# Nanobody design against a Sphingomonas toxin

Target, a toxin from Sphingomonas (possibly a single domain): MARYRLSRAAGADLVDLYLFGVEQFGTVQADRYAAGLEACFAMLADNPNLAREREQLRQRPRAFRYKAHLIFCQAEADGIPVLRIRHGREDWLTDD

Starting nanobody (both chains numbered sequentially): QVQLVESGGGLVQAGGSLRLSCAASGLTGSPILSGWFRQAPGKEREFVAAIISGGLTIYADSVKGRFTISRDNSKNTQYLQMNSLKPEDTAVYYCAADPSRRRRRSSSGLYWGQGTQVTVSS

All structures and outcomes described here came from computation, and none was measured experimentally.

## Trial 1

Binding after the CDR3 mutations D98->L and R104->G was predicted to deteriorate, and the starting design remained the running best. Binder D98 had packed against target L19, while binder R104 had only grazed target E23. The mutant could not be placed reliably on the target, leaving no new contacts to explain the loss.

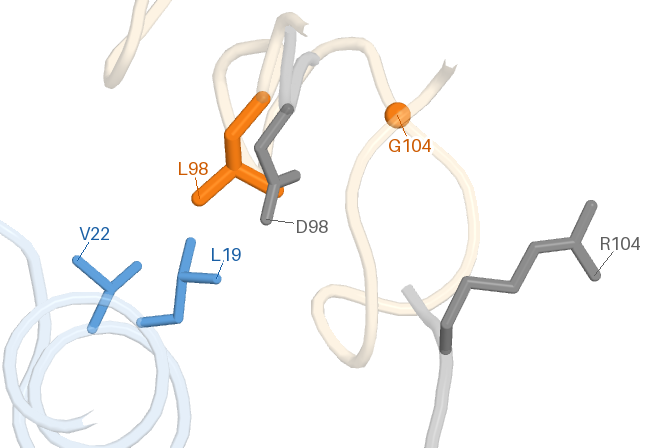
D98->L and R104->G with target L19 and V22; old side chains are gray, new ones orange and target residues blue. Each close-up shows one of several predicted models, with close polar atoms joined by dashes; the description keeps to bonds found in a majority of the models.

## Trial 2

L56->I and I58->M, both in CDR2, appeared strongly detrimental to predicted binding and were discarded. Binder L56 had rested on target A34 and E38, and binder I58 on target L14. No dependable pose emerged. Both replacements were hydrophobic, suggesting that side-chain shape mattered at one or both sites.

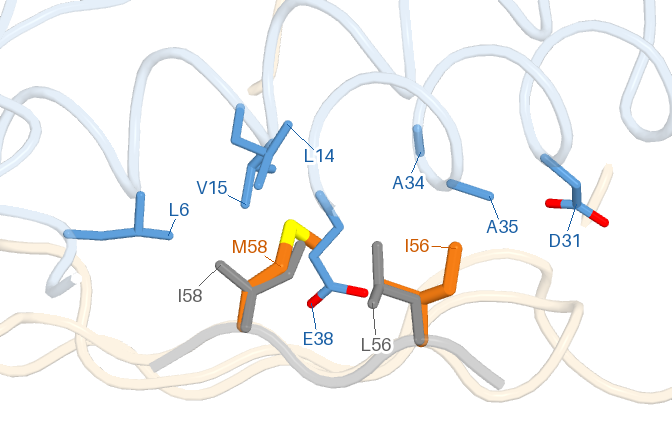
L56->I and I58->M with target L14, A34 and E38.

## Trial 3

Predicted effect on affinity, S53->R with Y59->W in CDR2: strongly detrimental. Binder S53 had hydrogen-bonded to target Y18 and D31, whereas binder Y59 had only brushed target L6. Arginine may have been too long for the serine's polar site, but the resulting pose was too uncertain to tell. Neither mutation was kept.

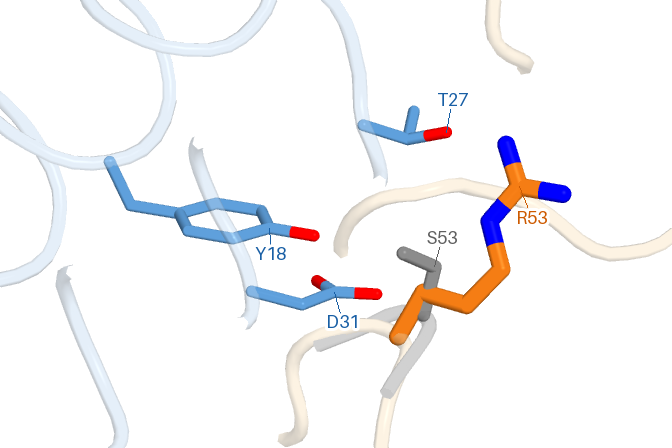
S53->R with target Y18, T27 and D31.

## Trial 4

Here L56->M in CDR2 and S106->G in CDR3 raised predicted binding, giving a new running best. Methionine packed on target A34 and E38 as leucine had, and its flexible, unbranched chain may have fitted that helical surface more closely. Binder position 106, previously without a steady contact, now lightly touched target E23. Neither change could be credited alone.

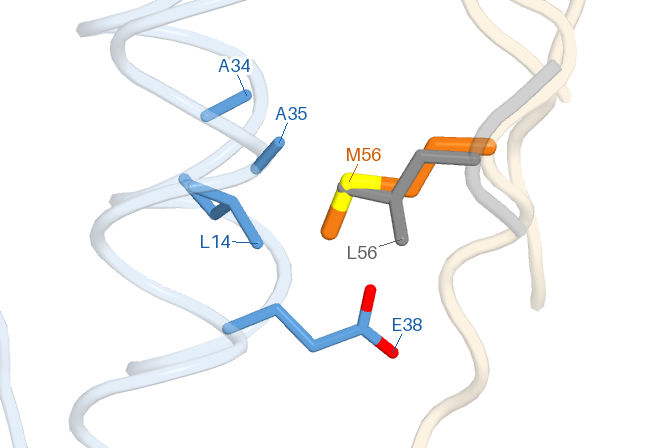
L56->M with target L14, A34, A35 and E38.

## Trial 5

With S30->I, M56->L, D98->G and R105->L, the binder was predicted to rank far below the running best, and the set was dropped. Binder S30 (CDR1) and R105 (CDR3) had made no steady contact, while M56 had packed on target A34 and E38, and D98 on target L19. The mutant's placement was uncertain. Leucine at 56 had supported a pose in the starting design, so that reversion alone seemed an unlikely cause.

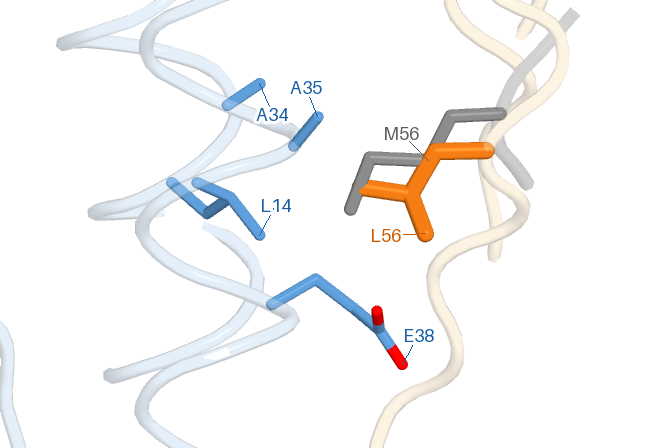
M56->L with target L14, A34, A35 and E38.

## Trial 6

Binding after I52->L, G54->L, M56->L and G106->S was predicted to weaken, so none was retained. The last two undid trial 4. In CDR2, L52 still packed on target Y18, and L56 on target A34 and E38. Binder G54's backbone hydrogen bond to target D31 gave way to leucine packing, plausibly a poor exchange beside a carboxylate. Binder S106 lost the faint contact with target E23.

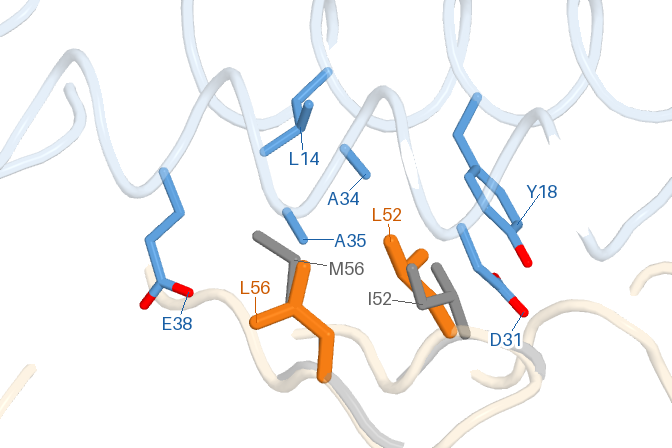
M56->L and I52->L with target Y18, D31, A34 and E38.

## Trial 7

D98->S and G106->N in CDR3 appeared inconsequential for predicted binding, and the running best stood. Serine only skimmed target L19, where aspartate had packed, and asparagine gave up the light touch on target E23. A backbone hydrogen bond from binder S53 to target Y18 also disappeared. These contacts seemed dispensable in this setting.

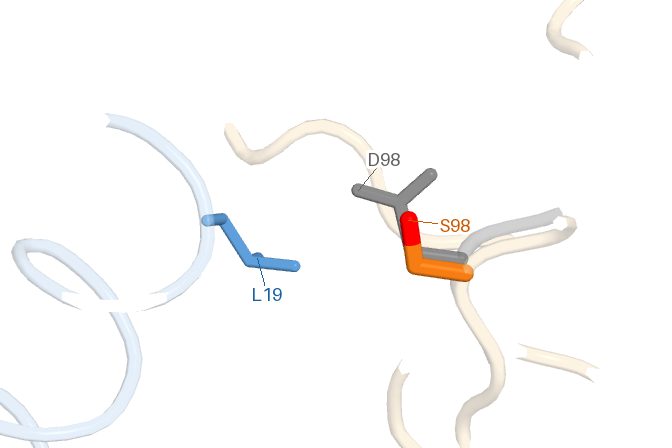
D98->S with target L19.

## Trial 8

Expected effect on affinity, I32->R in CDR1 with G54->K in CDR2: strongly detrimental. Isoleucine had covered target L19 and V22; arginine kept only V22, placing a charge by a hydrophobic patch. Lysine packed against target D31 without forming a salt bridge, and the backbone hydrogen bond was lost. Either change could have been costly, and both were dropped.

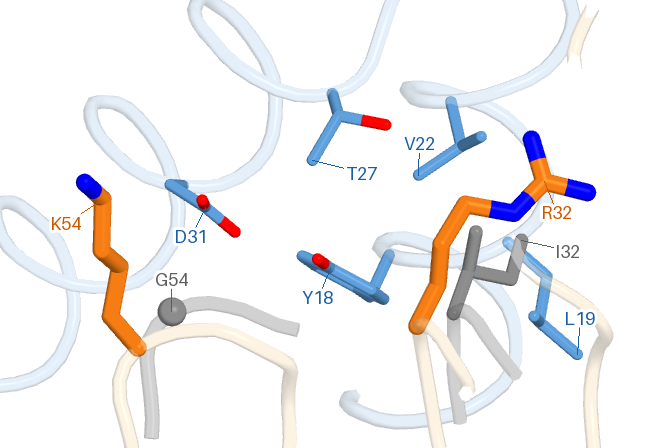
I32->R and G54->K with target L19, V22 and D31.

## Trial 9

Here L33->F in CDR1 and S53->D in CDR2 sharply lowered predicted binding and were not kept. Binder L33 had packed on target V15 and L19, and binder S53 had hydrogen-bonded to target Y18 and D31. No trustworthy pose was obtained. The aromatic ring may have crowded the target helix, or the new carboxylate may have repelled target D31.

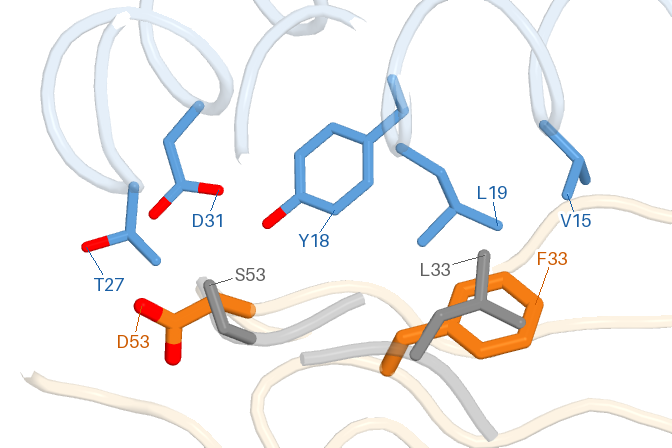
S53->D and L33->F with target V15, Y18, L19 and D31.

## Trial 10

With L33->V, I52->L, I58->V and D98->N, the binder was predicted to rank below the running best, which was retained. Binder V33 added target Y18 to V15 and L19, while binder L52, V58 and N98 kept target Y18, L14 and L19, respectively. However, the pose shifted. In the framework, E46 lost its salt bridge to target R8, and F47 its packing on target A12 and V15. Conservative loop changes thus appeared able to disturb distant contacts.

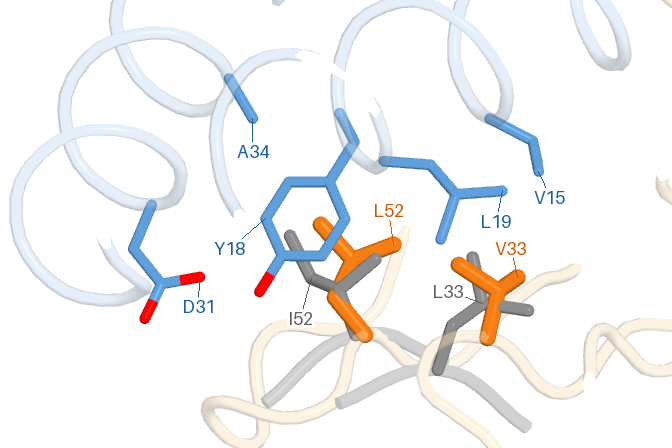
L33->V and I52->L with target V15, Y18 and L19.

## Trial 11

Binding after I52->V in CDR2 and S108->G in CDR3 was predicted to decline, and both were set aside. Valine still packed on target Y18, and glycine gained a marginal contact with target L19. Backbone hydrogen bonds from binder S53 to target Y18 and from binder G54 to target D31 were lost, suggesting that isoleucine helped position the neighbouring CDR2 turn.

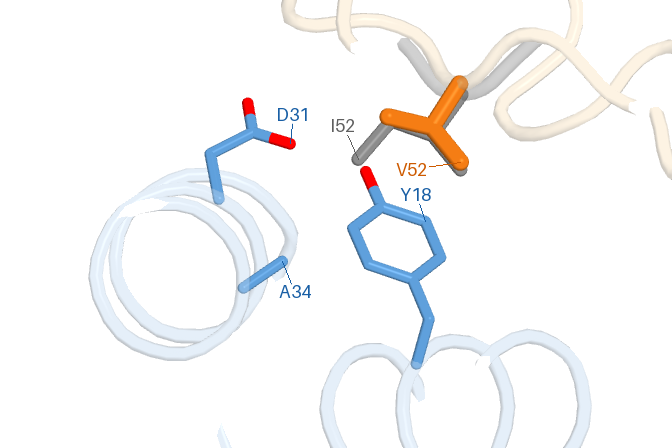
I52->V with target Y18, D31 and A34.

## Trial 12

I32->V in CDR1 and S100->A in CDR3 appeared beneficial to predicted binding and entered the running best. Valine kept the packing on target V22 but relinquished L19. Binder position 100 had no steady contact before or after. The contacts did not account for the gain.

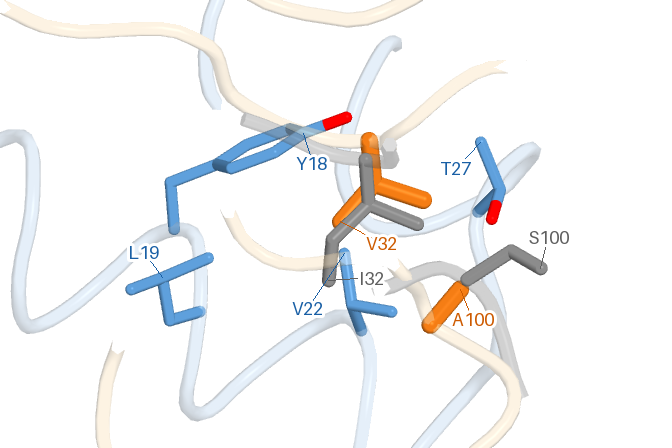
I32->V and S100->A with target Y18, L19 and V22.

## Trial 13

Predicted effect on affinity, P99->T with S107->I in CDR3: beneficial. Both were carried forward. Serine at 107 had lacked a steady contact, whereas isoleucine packed on target A12, V15 and D16 and made a backbone hydrogen bond to D16. Binder R105 also gained a salt bridge to target E23. The added hydrophobic cover was a plausible source of the gain, although T99, which like proline made no steady contact, may have reshaped the loop.

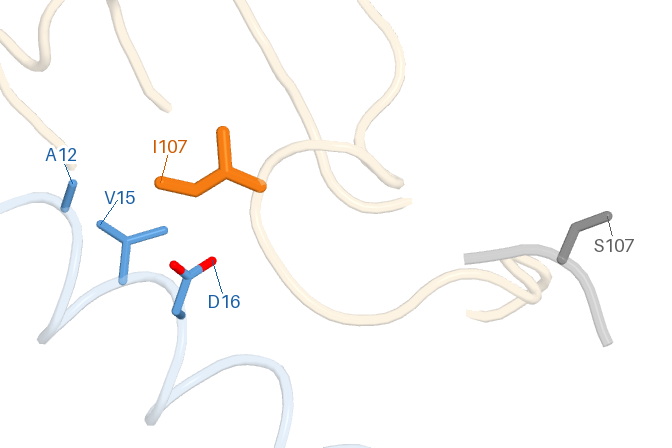
S107->I with target A12, V15 and D16, the old binder laid onto the new pose.

## Trial 14

Here G54->S, D98->G, R101->G and R102->H raised predicted binding, and the mutant became the running best. In CDR2, S54 packed on target D31 in place of glycine's backbone hydrogen bond, so that bond was evidently not essential. In CDR3, G98 no longer packed on target L19, and positions 101 and 102 still had no steady contact. Binder V32 gained packing on target Y18. The individual contributions were unresolved, but glycine at 98, also present in trial 5, was tolerated here.

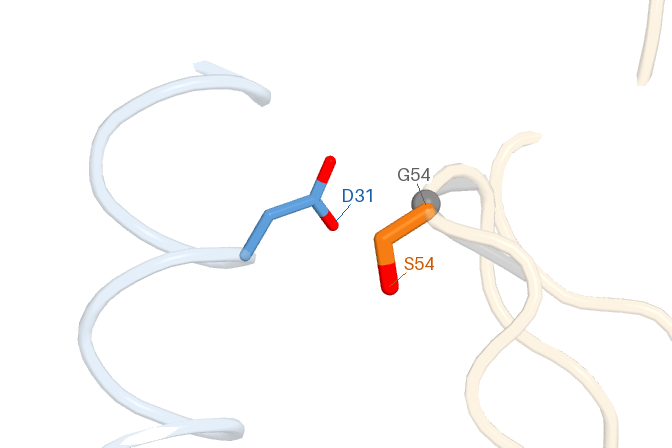
G54->S with target D31.

## Trial 15

With S53->G and I107->L, the binder was predicted to rank below the running best, and neither was adopted. Glycine, lacking serine's hydroxyl, kept a backbone hydrogen bond to target Y18 but none to D31. Leucine packed only on target V15, losing A12 and both interactions with D16, which suggested that isoleucine's branching fitted better. Binder L33 also lost packing on target Y18.

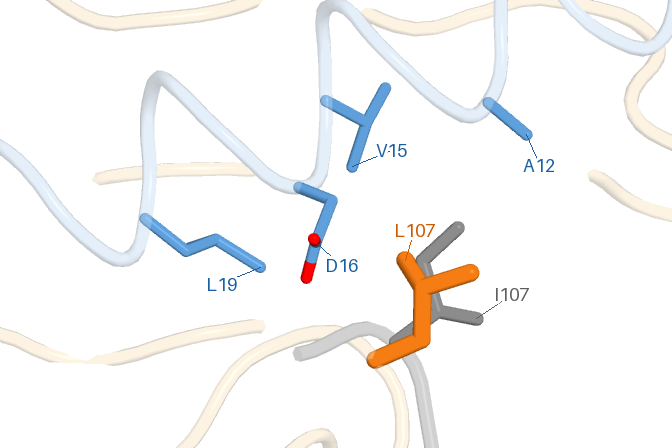
I107->L with target A12, V15, D16 and L19.

## Trial 16

Binding after S53->G and G106->D was predicted to deteriorate, leaving the running best unchanged. Binder G53 again bonded only to target Y18. Binder G106 had grazed target D16 and L19, but aspartate made no steady contact. Binder R105 gained packing on target E23, while binder L33 lost target Y18 and binder S54 lost target D31. The parallel with trial 15 pointed to the missing hydroxyl, without isolating it.

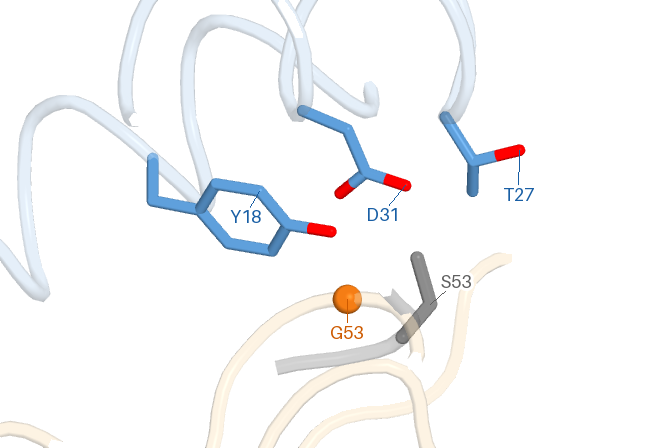
S53->G with target Y18, T27 and D31.

## Trial 17

V32->L in CDR1 and R104->Q in CDR3 appeared detrimental to predicted binding and were discarded. Valine had packed on target Y18 and V22; the longer leucine reached V22 and T27 instead. Glutamine just touched target E23, where arginine had made no steady contact. Trading an aromatic partner for threonine may have been unfavourable.

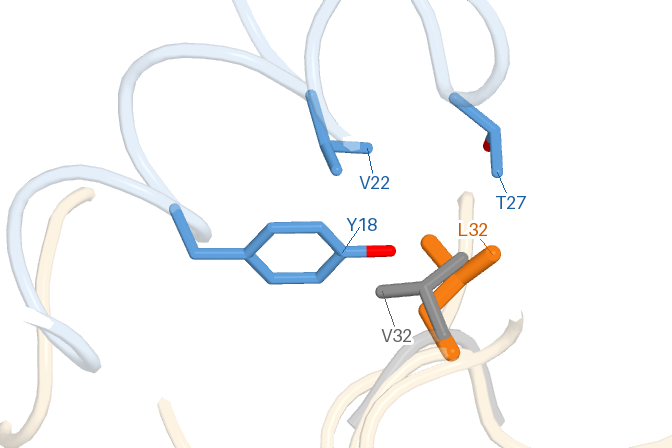
V32->L with target Y18, V22 and T27.

## Trial 18

Expected effect on affinity, I52->R in CDR2 with A100->M in CDR3: strongly detrimental. Arginine kept the packing on target Y18 and added a salt bridge to E38. Methionine packed on target V22, where alanine had only brushed V22 and T27. However, binder V32 lost target Y18, and binder S53 and S54 lost their hydrogen bond and packing, respectively, with target D31. The larger side chains seemingly displaced more useful contacts, and neither was kept.

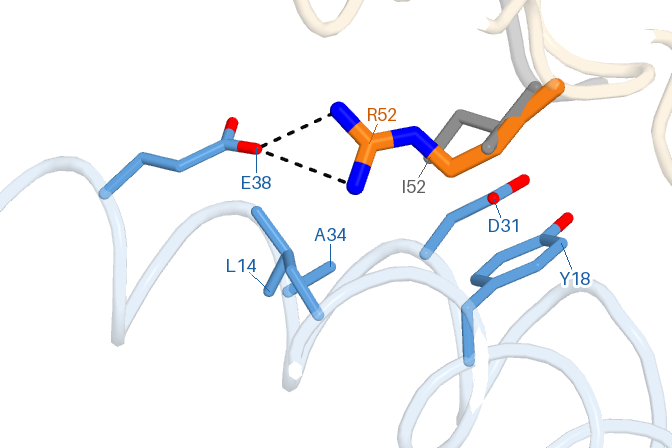
I52->R with target Y18, D31 and E38.

## Trial 19

Here V32->F and L33->I in CDR1 greatly lowered predicted binding and were not retained. Phenylalanine packed on target L19 and V22, and valine's packing on Y18 gave way to a backbone hydrogen bond. Isoleucine kept leucine's partners, target V15, Y18 and L19, but binder I107 lost target V15. Crowding along the helix was possible, although the contacts only partly explained so large a drop.

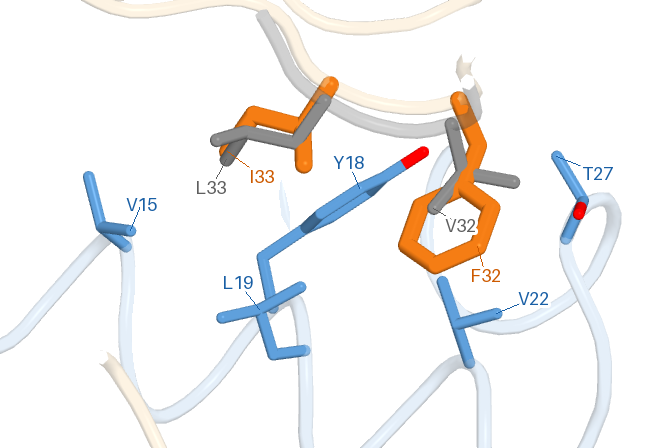
V32->F and L33->I with target V15, Y18, L19 and V22.

## Final design and target preferences

The best design overall came from trial 14. It carried I32->V, G54->S, L56->M, D98->G, P99->T, S100->A, R101->G, R102->H, S106->G and S107->I, had a confidently modelled interface, and was predicted to bind far better than the start.

Final nanobody: QVQLVESGGGLVQAGGSLRLSCAASGLTGSPVLSGWFRQAPGKEREFVAAIISSGMTIYADSVKGRFTISRDNSKNTQYLQMNSLKPEDTAVYYCAAGTAGHRRRGISGLYWGQGTQVTVSS

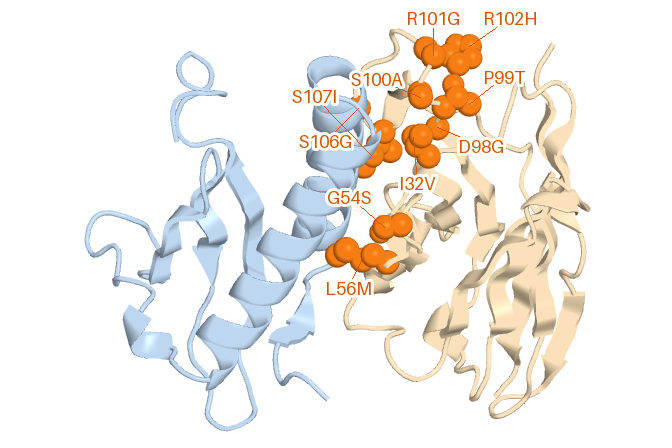
The final complex, with the target pale blue, the binder pale orange and side chains that differ from the start as orange spheres.

The predictions favoured aliphatic cover of the target's helical face from A12 to V22. On the binder, this meant a compact valine at 32 against target Y18 and V22, leucine at 33 against V15, Y18 and L19, and isoleucine at 107 against A12, V15 and D16. Binder I52, I58 and L110 completed the patch on target Y18, L14 and L19, respectively. Beside target D31 they favoured small residues, with a hydrogen-bonding serine at binder position 53 and serine or glycine at 54. Methionine at 56 suited target A34 and E38.

The framework also carried the interface, although it was never mutated. Binder F47 packed on target G11, A12 and V15, and binder A60 on target R8. The acidic E46 and D61 formed salt bridges with target R8 and R5, and D61 made a backbone hydrogen bond with target L6.

The predictions disfavoured designs with charged residues at binder positions 32 or 52–54, aromatic rings at 32 or 33, or glycine at 53. They also disfavoured designs that replaced I52, I58 or I107, even with similar aliphatic residues. Because mutations were always tested in combination, these preferences remained inferences.